# Designing a minibinder for a Lysobacter YbjN domain-containing protein

A phenylalanine sits on a strand of this YbjN domain-containing protein from Lysobacter, offering an aromatic ring in a site otherwise rich in charge.

Target sequence: MRFHALAAALASLSVSMTAFAADTTSTRETDRSADPAIARQLDALKYQYEVDDDGDYKLAFDMDNGRSQLAFVISAVESFGDMKVREVWAPAYRASGTQFPAEVANKLLEDSHASKLGAWVKQGDMAVFVVKLASDASQADLSDALDFVLRTADQMENELTGKDEF

Starting binder, 80 residues: MEFEALKERVSERFRPLYREIERYLEEGDPQAGLQAIWRVFDTADLTAEEDAELSAIRRAFQEEAIERFGLSFFGRSDNR

Co-folded model of the target and the binder:
């Protein structure tokens, strides 16, 4: 019997990883903390979320029949001049290889052009819809951005996979 | 604005949608209500004012759904 791959990954890994938090490089600390401003806004909206190891906020919306759509609010803020940019993400497609089929890539580009706010990006083998906001965007703006990425990703997933025979 | 307050305030354009999503709340199917709102965003030719009103309807609907049912973006599907 040569099949050992399934049994090896389950135990005790989480304990050994906590030991590395203090020693990153010979530089200053790396801050991976969740941004508490996001938590306050999501809590005020009464949205449920999980915080991942990178400090990002993961949300799942139940669509129907056990189907769900993920969204993420990213804690890291990008600077562009004096503007601080917050990103909201929703994945919708994963290619079977390292490239998107040309038909898929063109559809994503066209949808990005039609979008009022945001664009599709390729993250490895995934297509992710990204909306960028000011980091101090209102609670209502965050709610609308989350709704928009969820709606956009769900529609694109249906268009790409809802074609019969895929 | 509170969802029930919208009943007397929504523009004529959205009154049928309001009745539909109100019915979904009464039936205990807030996901269907949100889908109905999404269909309007996706298929209607909205002015800027209508888009803003529909966004406010969506926010009020979602707050009401959460209040009544505990609806969230977080589902009970642990296999996601």
């Amino acid at each position: 019997m040569r099949f050992h791959a399934l049994a090896a990954a389950l135990a005790s890994l989480s304990v050994s990883m906590t030991a590395f938090a203090a020693d990153t490089t010979s530089t200053r600390e790396t801050d991976r903390s969740a941004d508490p401003a996001i938590a306050r806004q999501l809590d005020a909206l009464k949205y449920q979320y999980e915080v991942d190891d990178d400090g990002d906020y993961k949300l799942a919306f139940d669509m129907d029949n056990g189907r769900s759509q993920l969204a993420f609010v990213i804690s890291a803020v990008e600077s562009f001049g004096d503007m601080k940019v917050r990103e909201v993400w929703a994945p919708a497609y994963r290619a079977s290889g390292t490239q998107f089929p040309a038909e898929v890539a063109n559809k994503l580009l066209e949808d990005s052009h039609a979008s009022k706010l945001g664009a599709w990006v390729k993250q490895g083998d995934m297509a992710v819809f990204v909306v960028k906001l000011a980091s101090d965007a209102s609670q209502a703006d965050l709610s609308d951005a989350l709704d928009f990425v969820l709606r956009t990703a769900d529609q694109m997933e249906n268009e790409l996979t809802g074609k019969d025979e895929f | 604005m509170e969802f029930e307050a919208l009943k007397e305030r929504v523009s004529e354009r959205f009154r049928p949608l309001y009745r539909e999503i109100e019915r979904y709340l009464e039936e205990g199917d807030p996901q269907a209500g949100l889908q109905a709102i999404w269909r309007v965003f996706d298929t209607a030719d909205l002015t800027a004012e209508e888009d803003a009103e529909l966004s406010a309807i969506r926010r009020a609907f979602q707050e009401e759904a959460i209040e009544r049912f505990g609806l969230s973006f977080f589902g009970r599907s642990d296999n996601r």

The binder meets the site with helices 3 and 4 and the loop that follows them. Every structure and outcome here is a computed prediction, and none comes from a laboratory measurement. Each mutant is made from the best design so far, and mutations are always in the binder.

1. What does Q31->R + F73->W do, when Q31 in helix 3 grazes target D62 and M63, and loop residue F73 rests on target F61? The predicted effect is neutral, so the starting design stays. R31 forms a salt bridge with target D62, but binder positions 73 and 34 lose their packing against target F61. Gain and loss may cancel.

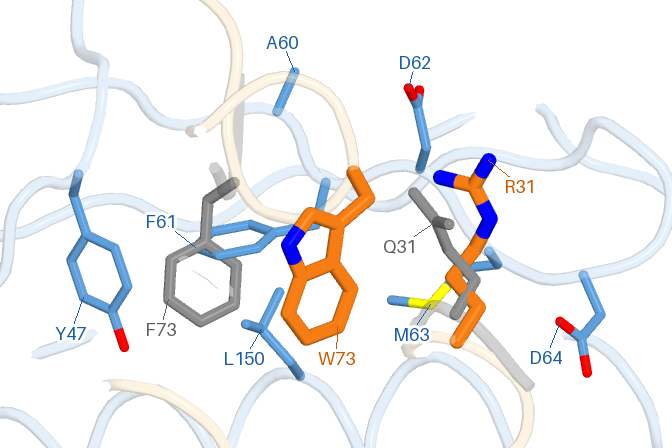
Q31->R + F73->W near target F61, D62 and M63, with old side chains gray, new ones orange and target residues blue. These views use one predicted model apiece and draw its polar contacts as dashes; the text goes by what most predictions agree on, which may be fewer bonds.

2. D42 in helix 3 pairs with target R151 and hydrogen-bonds to target Q155, while Q62 in helix 4 lies against target Y47. How does D42->Y + Q62->I fare? The predicted effect is strongly negative, and the binder cannot be placed reliably. Losing either polar side chain could be responsible.

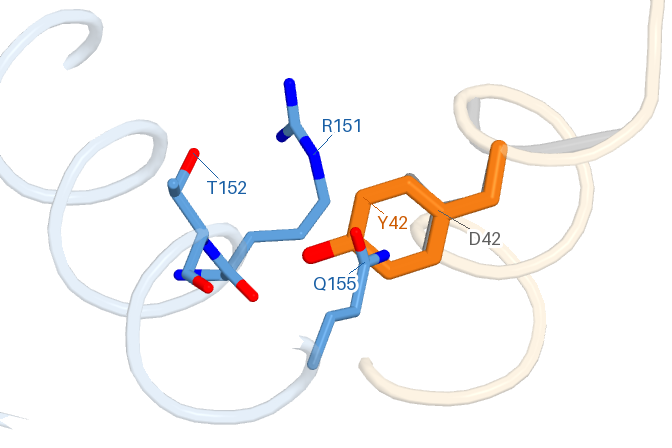
D42->Y laid onto the earlier pose, beside target R151 and Q155.

3. And if the same partners of target R151 and Y47 are changed by D42->L + Q62->R? Again the predicted effect is strongly negative, with no dependable pose. Both mutants remove the acid facing target R151, a plausible common cause, but both also replace binder Q62.

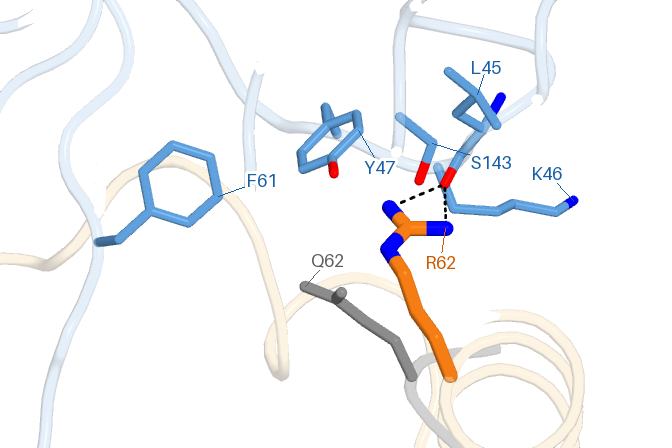
Q62->R near target K46, Y47 and F61.

4. What comes of Q35->R + G75->Q, where Q35 in helix 3 brushes target M63 and loop residue G75 hardly reaches target A60 and D62? The predicted effect is positive, and this becomes the best design so far. R35 forms salt bridges with target D64 and D154, despite the nearby positive charge of target R67. Q75 fits against target Y47, Q48 and F61 and hydrogen-bonds to the backbone of Q48 and A60, while binder F74 gains a backbone bond to target D62. Either the charge pairing or the anchored loop could explain the gain.

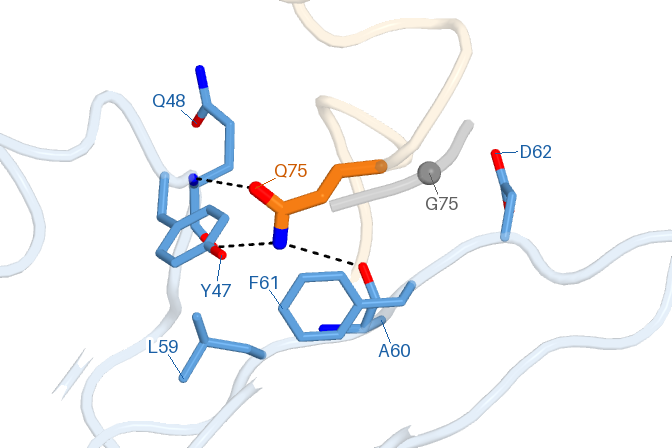
G75->Q among target Y47, Q48, A60 and F61.

5. With R35 now at the target's acids and Q75 beside its aromatic rings, what follows from R35->N + Q75->F? A strongly negative predicted effect, and no trustworthy placement. Asparagine has no charge and a phenylalanine side chain cannot make glutamine's hydrogen bonds, so two attachments may fail together.

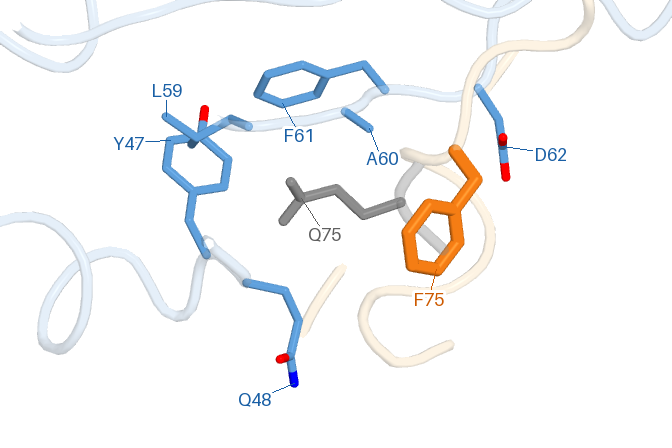
Q75->F laid onto the earlier pose, near target Y47, Q48 and F61.

6. W38 in helix 3 lies across target M63, L150, R151 and D154 and hydrogen-bonds to target D147. What about W38->Y + Q75->G, which also changes the glutamine beside target Q48? The predicted effect is heavily negative, leaving the pose uncertain. The starting design docked with glycine at 75, so suspicion falls on the smaller ring at 38, though that mutation is not tested alone.

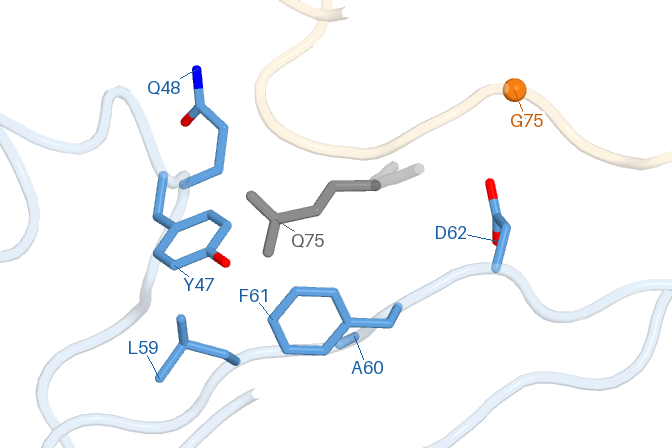
Q75->G laid onto the earlier pose, near target Q48, A60 and F61.

7. How does the binder respond to R35->T + E67->L, given that R35 pairs with target D64 and D154, and E67 in helix 4 with target K46? The predicted effect is sharply negative, and no clear docking emerges. Removing salt bridges from both helices at once is the likely cost.

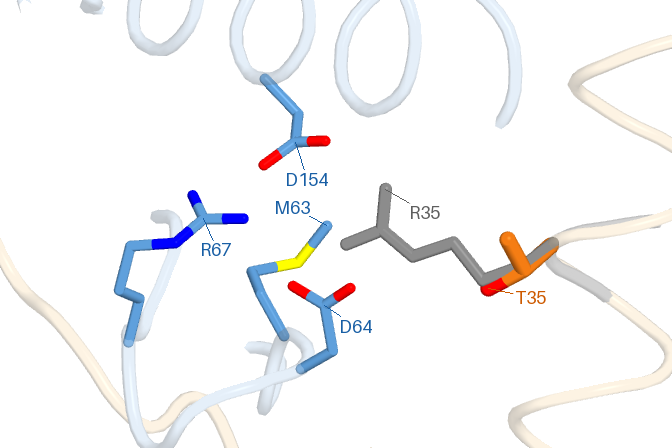
R35->T laid onto the earlier pose, near target D64, R67 and D154.

8. Binder Q62 hydrogen-bonds to target Y47, and binder F73 now only skims target D62. Where does Q62->F + F73->Y lead? To a strongly negative predicted effect and a different pose. F62 lies against target M63 and D64, and Y73 finds no lasting partner. The lost bond to target Y47 may have helped orient the binder.

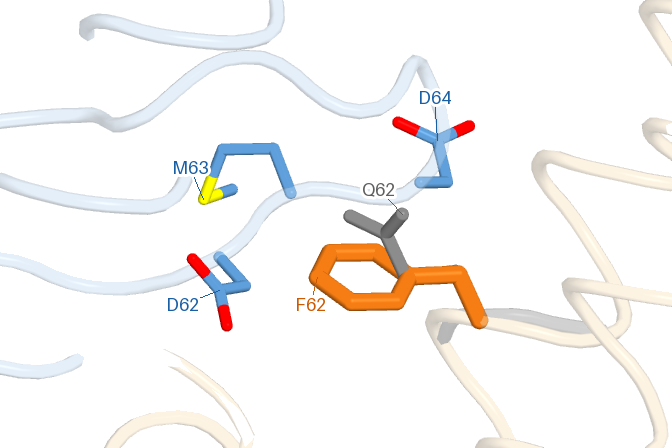
Q62->F near target M63 and D64, with the old binder laid onto the new pose.

9. What happens with L34->M + R35->N in helix 3, where L34 grazes target D147 and R35 bridges to target D64 and D154? Here the predicted effect is negative. M34 remains marginal, N35 touches target D64 without either salt bridge, and binder Q31 loses its bond to the backbone of target D62. The missing charge seems the likeliest cause. Since a pose survives with N35, Q75->F probably added to the damage in mutant 5.

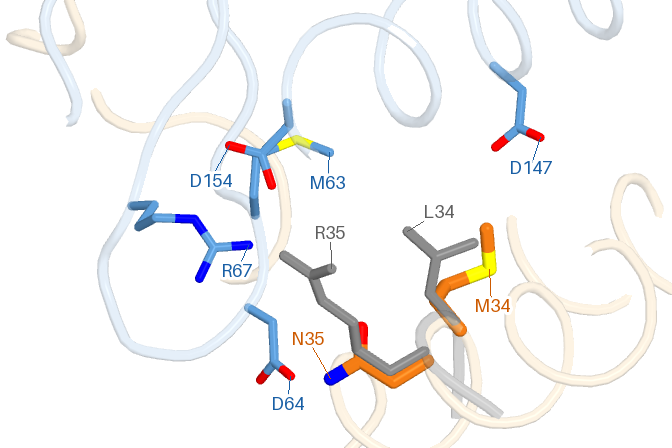
L34->M + R35->N near target D64, D147 and D154.

10. S55 in helix 4 scarcely meets target D144, while Q75 bonds to the target backbone at Q48 and A60. Does S55->T + Q75->M change anything? It does, and the predicted effect is negative. T55 stays peripheral. M75 packs against target Y47, Q48, L59 and F61 without the hydrogen bonds, suggesting that packing cannot replace them. Binder R58, R59 and L71 also lose some contact.

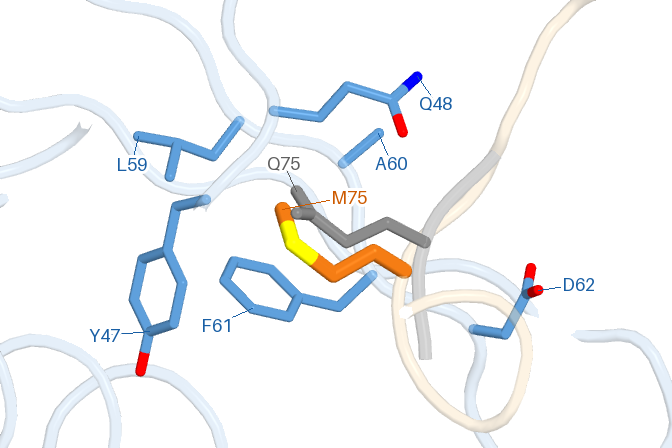
Q75->M among target Y47, Q48, L59 and F61.

11. What should we expect of Q31->Y + R59->F, when Q31 bonds to the backbone of target D62, and R59 in helix 4 touches target A140 and S143 and pairs with D144? The predicted effect is strongly negative, with no reliable pose. Aromatic rings probably suit these polar partners poorly, though the two mutations cannot be separated.

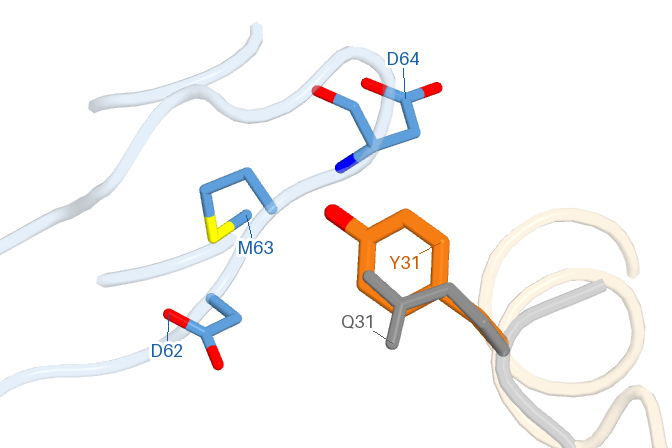
Q31->Y laid onto the earlier pose, near target D62, M63 and D64.

12. In the binder's loop, L71 leans on target Q48 and N79 just reaches target E50. What does L71->P + N79->G bring? A positive predicted effect, making this the best design so far. Both positions keep much the same contacts, and binder R76 gains packing against target S68. The contacts explain little; proline and glycine may favor a loop shape that fits the strand.

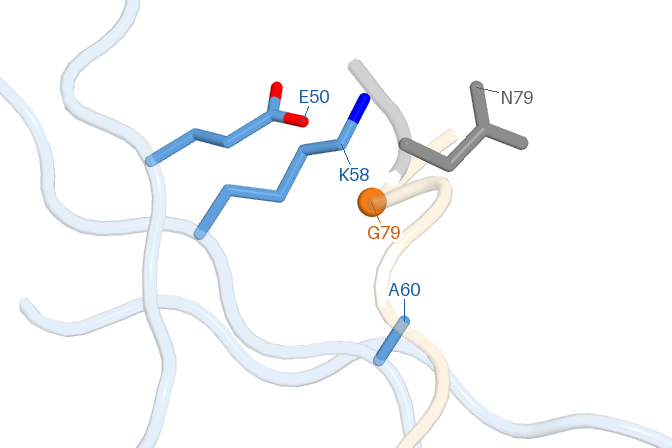
N79->G near target E50, K58 and A60.

13. Loop residue R76 pairs with target D62, touches target S68 and bonds to the target backbone at A60 and G66, while R59 pairs with target D144. How does R59->N + R76->W turn out? Its predicted effect is severely negative, and the binder has no convincing placement. Both target acids lose an arginine partner, which may be why.

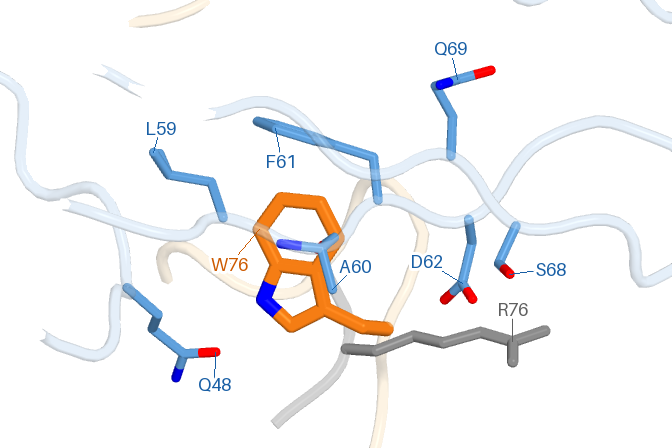
R76->W laid onto the earlier pose, near target A60, D62 and S68.

14. What of S72->E + F74->N in the loop, where S72 brushes target D62, and F74 rests on target Y47 and F61 and shares a backbone bond with D62? The predicted effect is about nil, and neither mutation is kept. E72 only grazes target Q48. N74 loses target Y47 but retains the F61 contact and the backbone bond, so the backbone may matter more here than the ring.

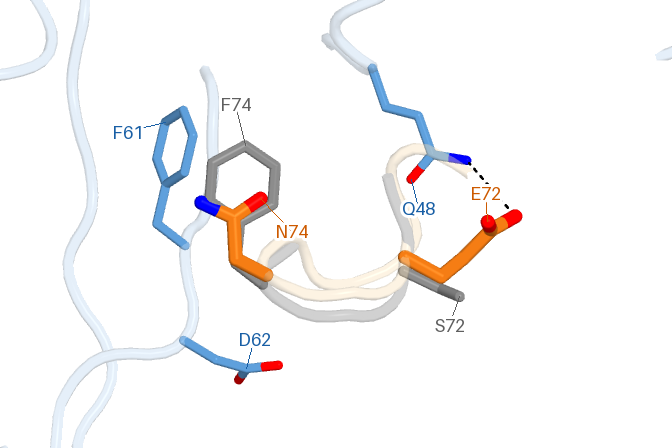
S72->E + F74->N near target Q48, F61 and D62, with the old binder laid onto the new pose.

15. R58 in helix 4 bonds to target S143 and pairs with target D144 and D147, and Q75 bonds to the backbone of target Q48. What results from R58->S + Q75->W? The predicted effect is strongly negative. W75 packs widely, reaching target L59, A71, L146 and L150, but S58 hardly meets target D147. Binder W38 loses its bond to that acid, and binder F74 its bond to target D62. The added packing apparently cannot repay these polar losses.

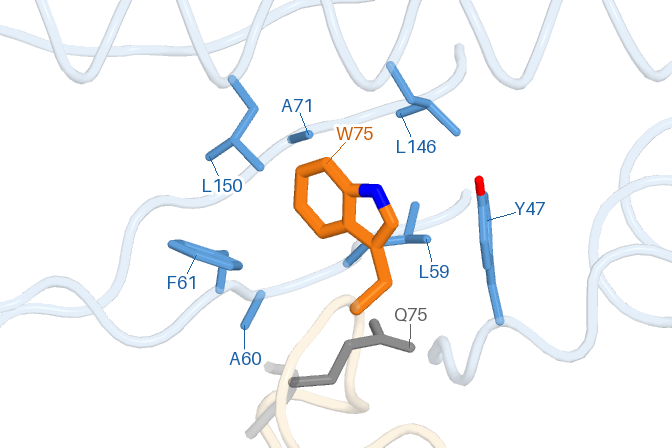
Q75->W among target Y47, L59, F61, L146 and L150.

The best design overall is mutant 12, carrying Q35->R + L71->P + G75->Q + N79->G. Relative to the start, the predicted effect is strongly positive.

Final sequence: MEFEALKERVSERFRPLYREIERYLEEGDPQAGLRAIWRVFDTADLTAEEDAELSAIRRAFQEEAIERFGPSFFQRSDGR

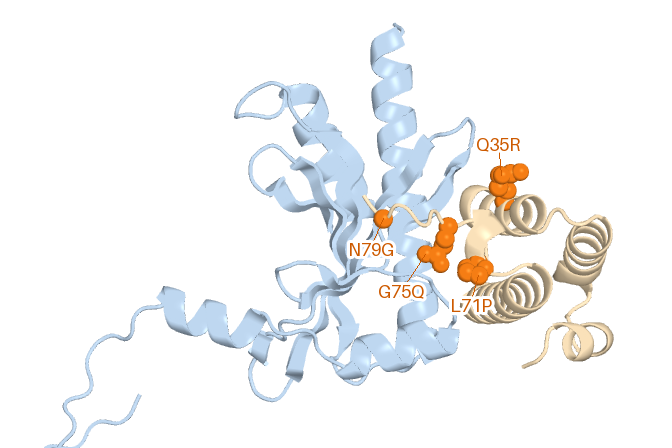
The final complex, with the target pale blue, the binder pale orange and side chains that differ from the start as orange spheres.

What, then, does this target want? On the binder's helices, the predictions favor arginines at 35, 58 and 59 facing target D64, D144 and D147, and acids at 51 and 67 facing target K116 and K46. The favored design also keeps tryptophan at 38 across target M63, L150 and R151, and glutamines at 31 and 62 for hydrogen bonds. In the loop, the predictions favor backbone bonds from binder 74 and 76 to the target strand, glutamine at 75, arginine at 76, and proline at 71 together with glycine at 79.

They disfavor trading salt bridges and hydrogen bonds for hydrophobic bulk or shorter neutral side chains. Because the mutations come in pairs, that broad pattern is better supported than the verdict on any single position.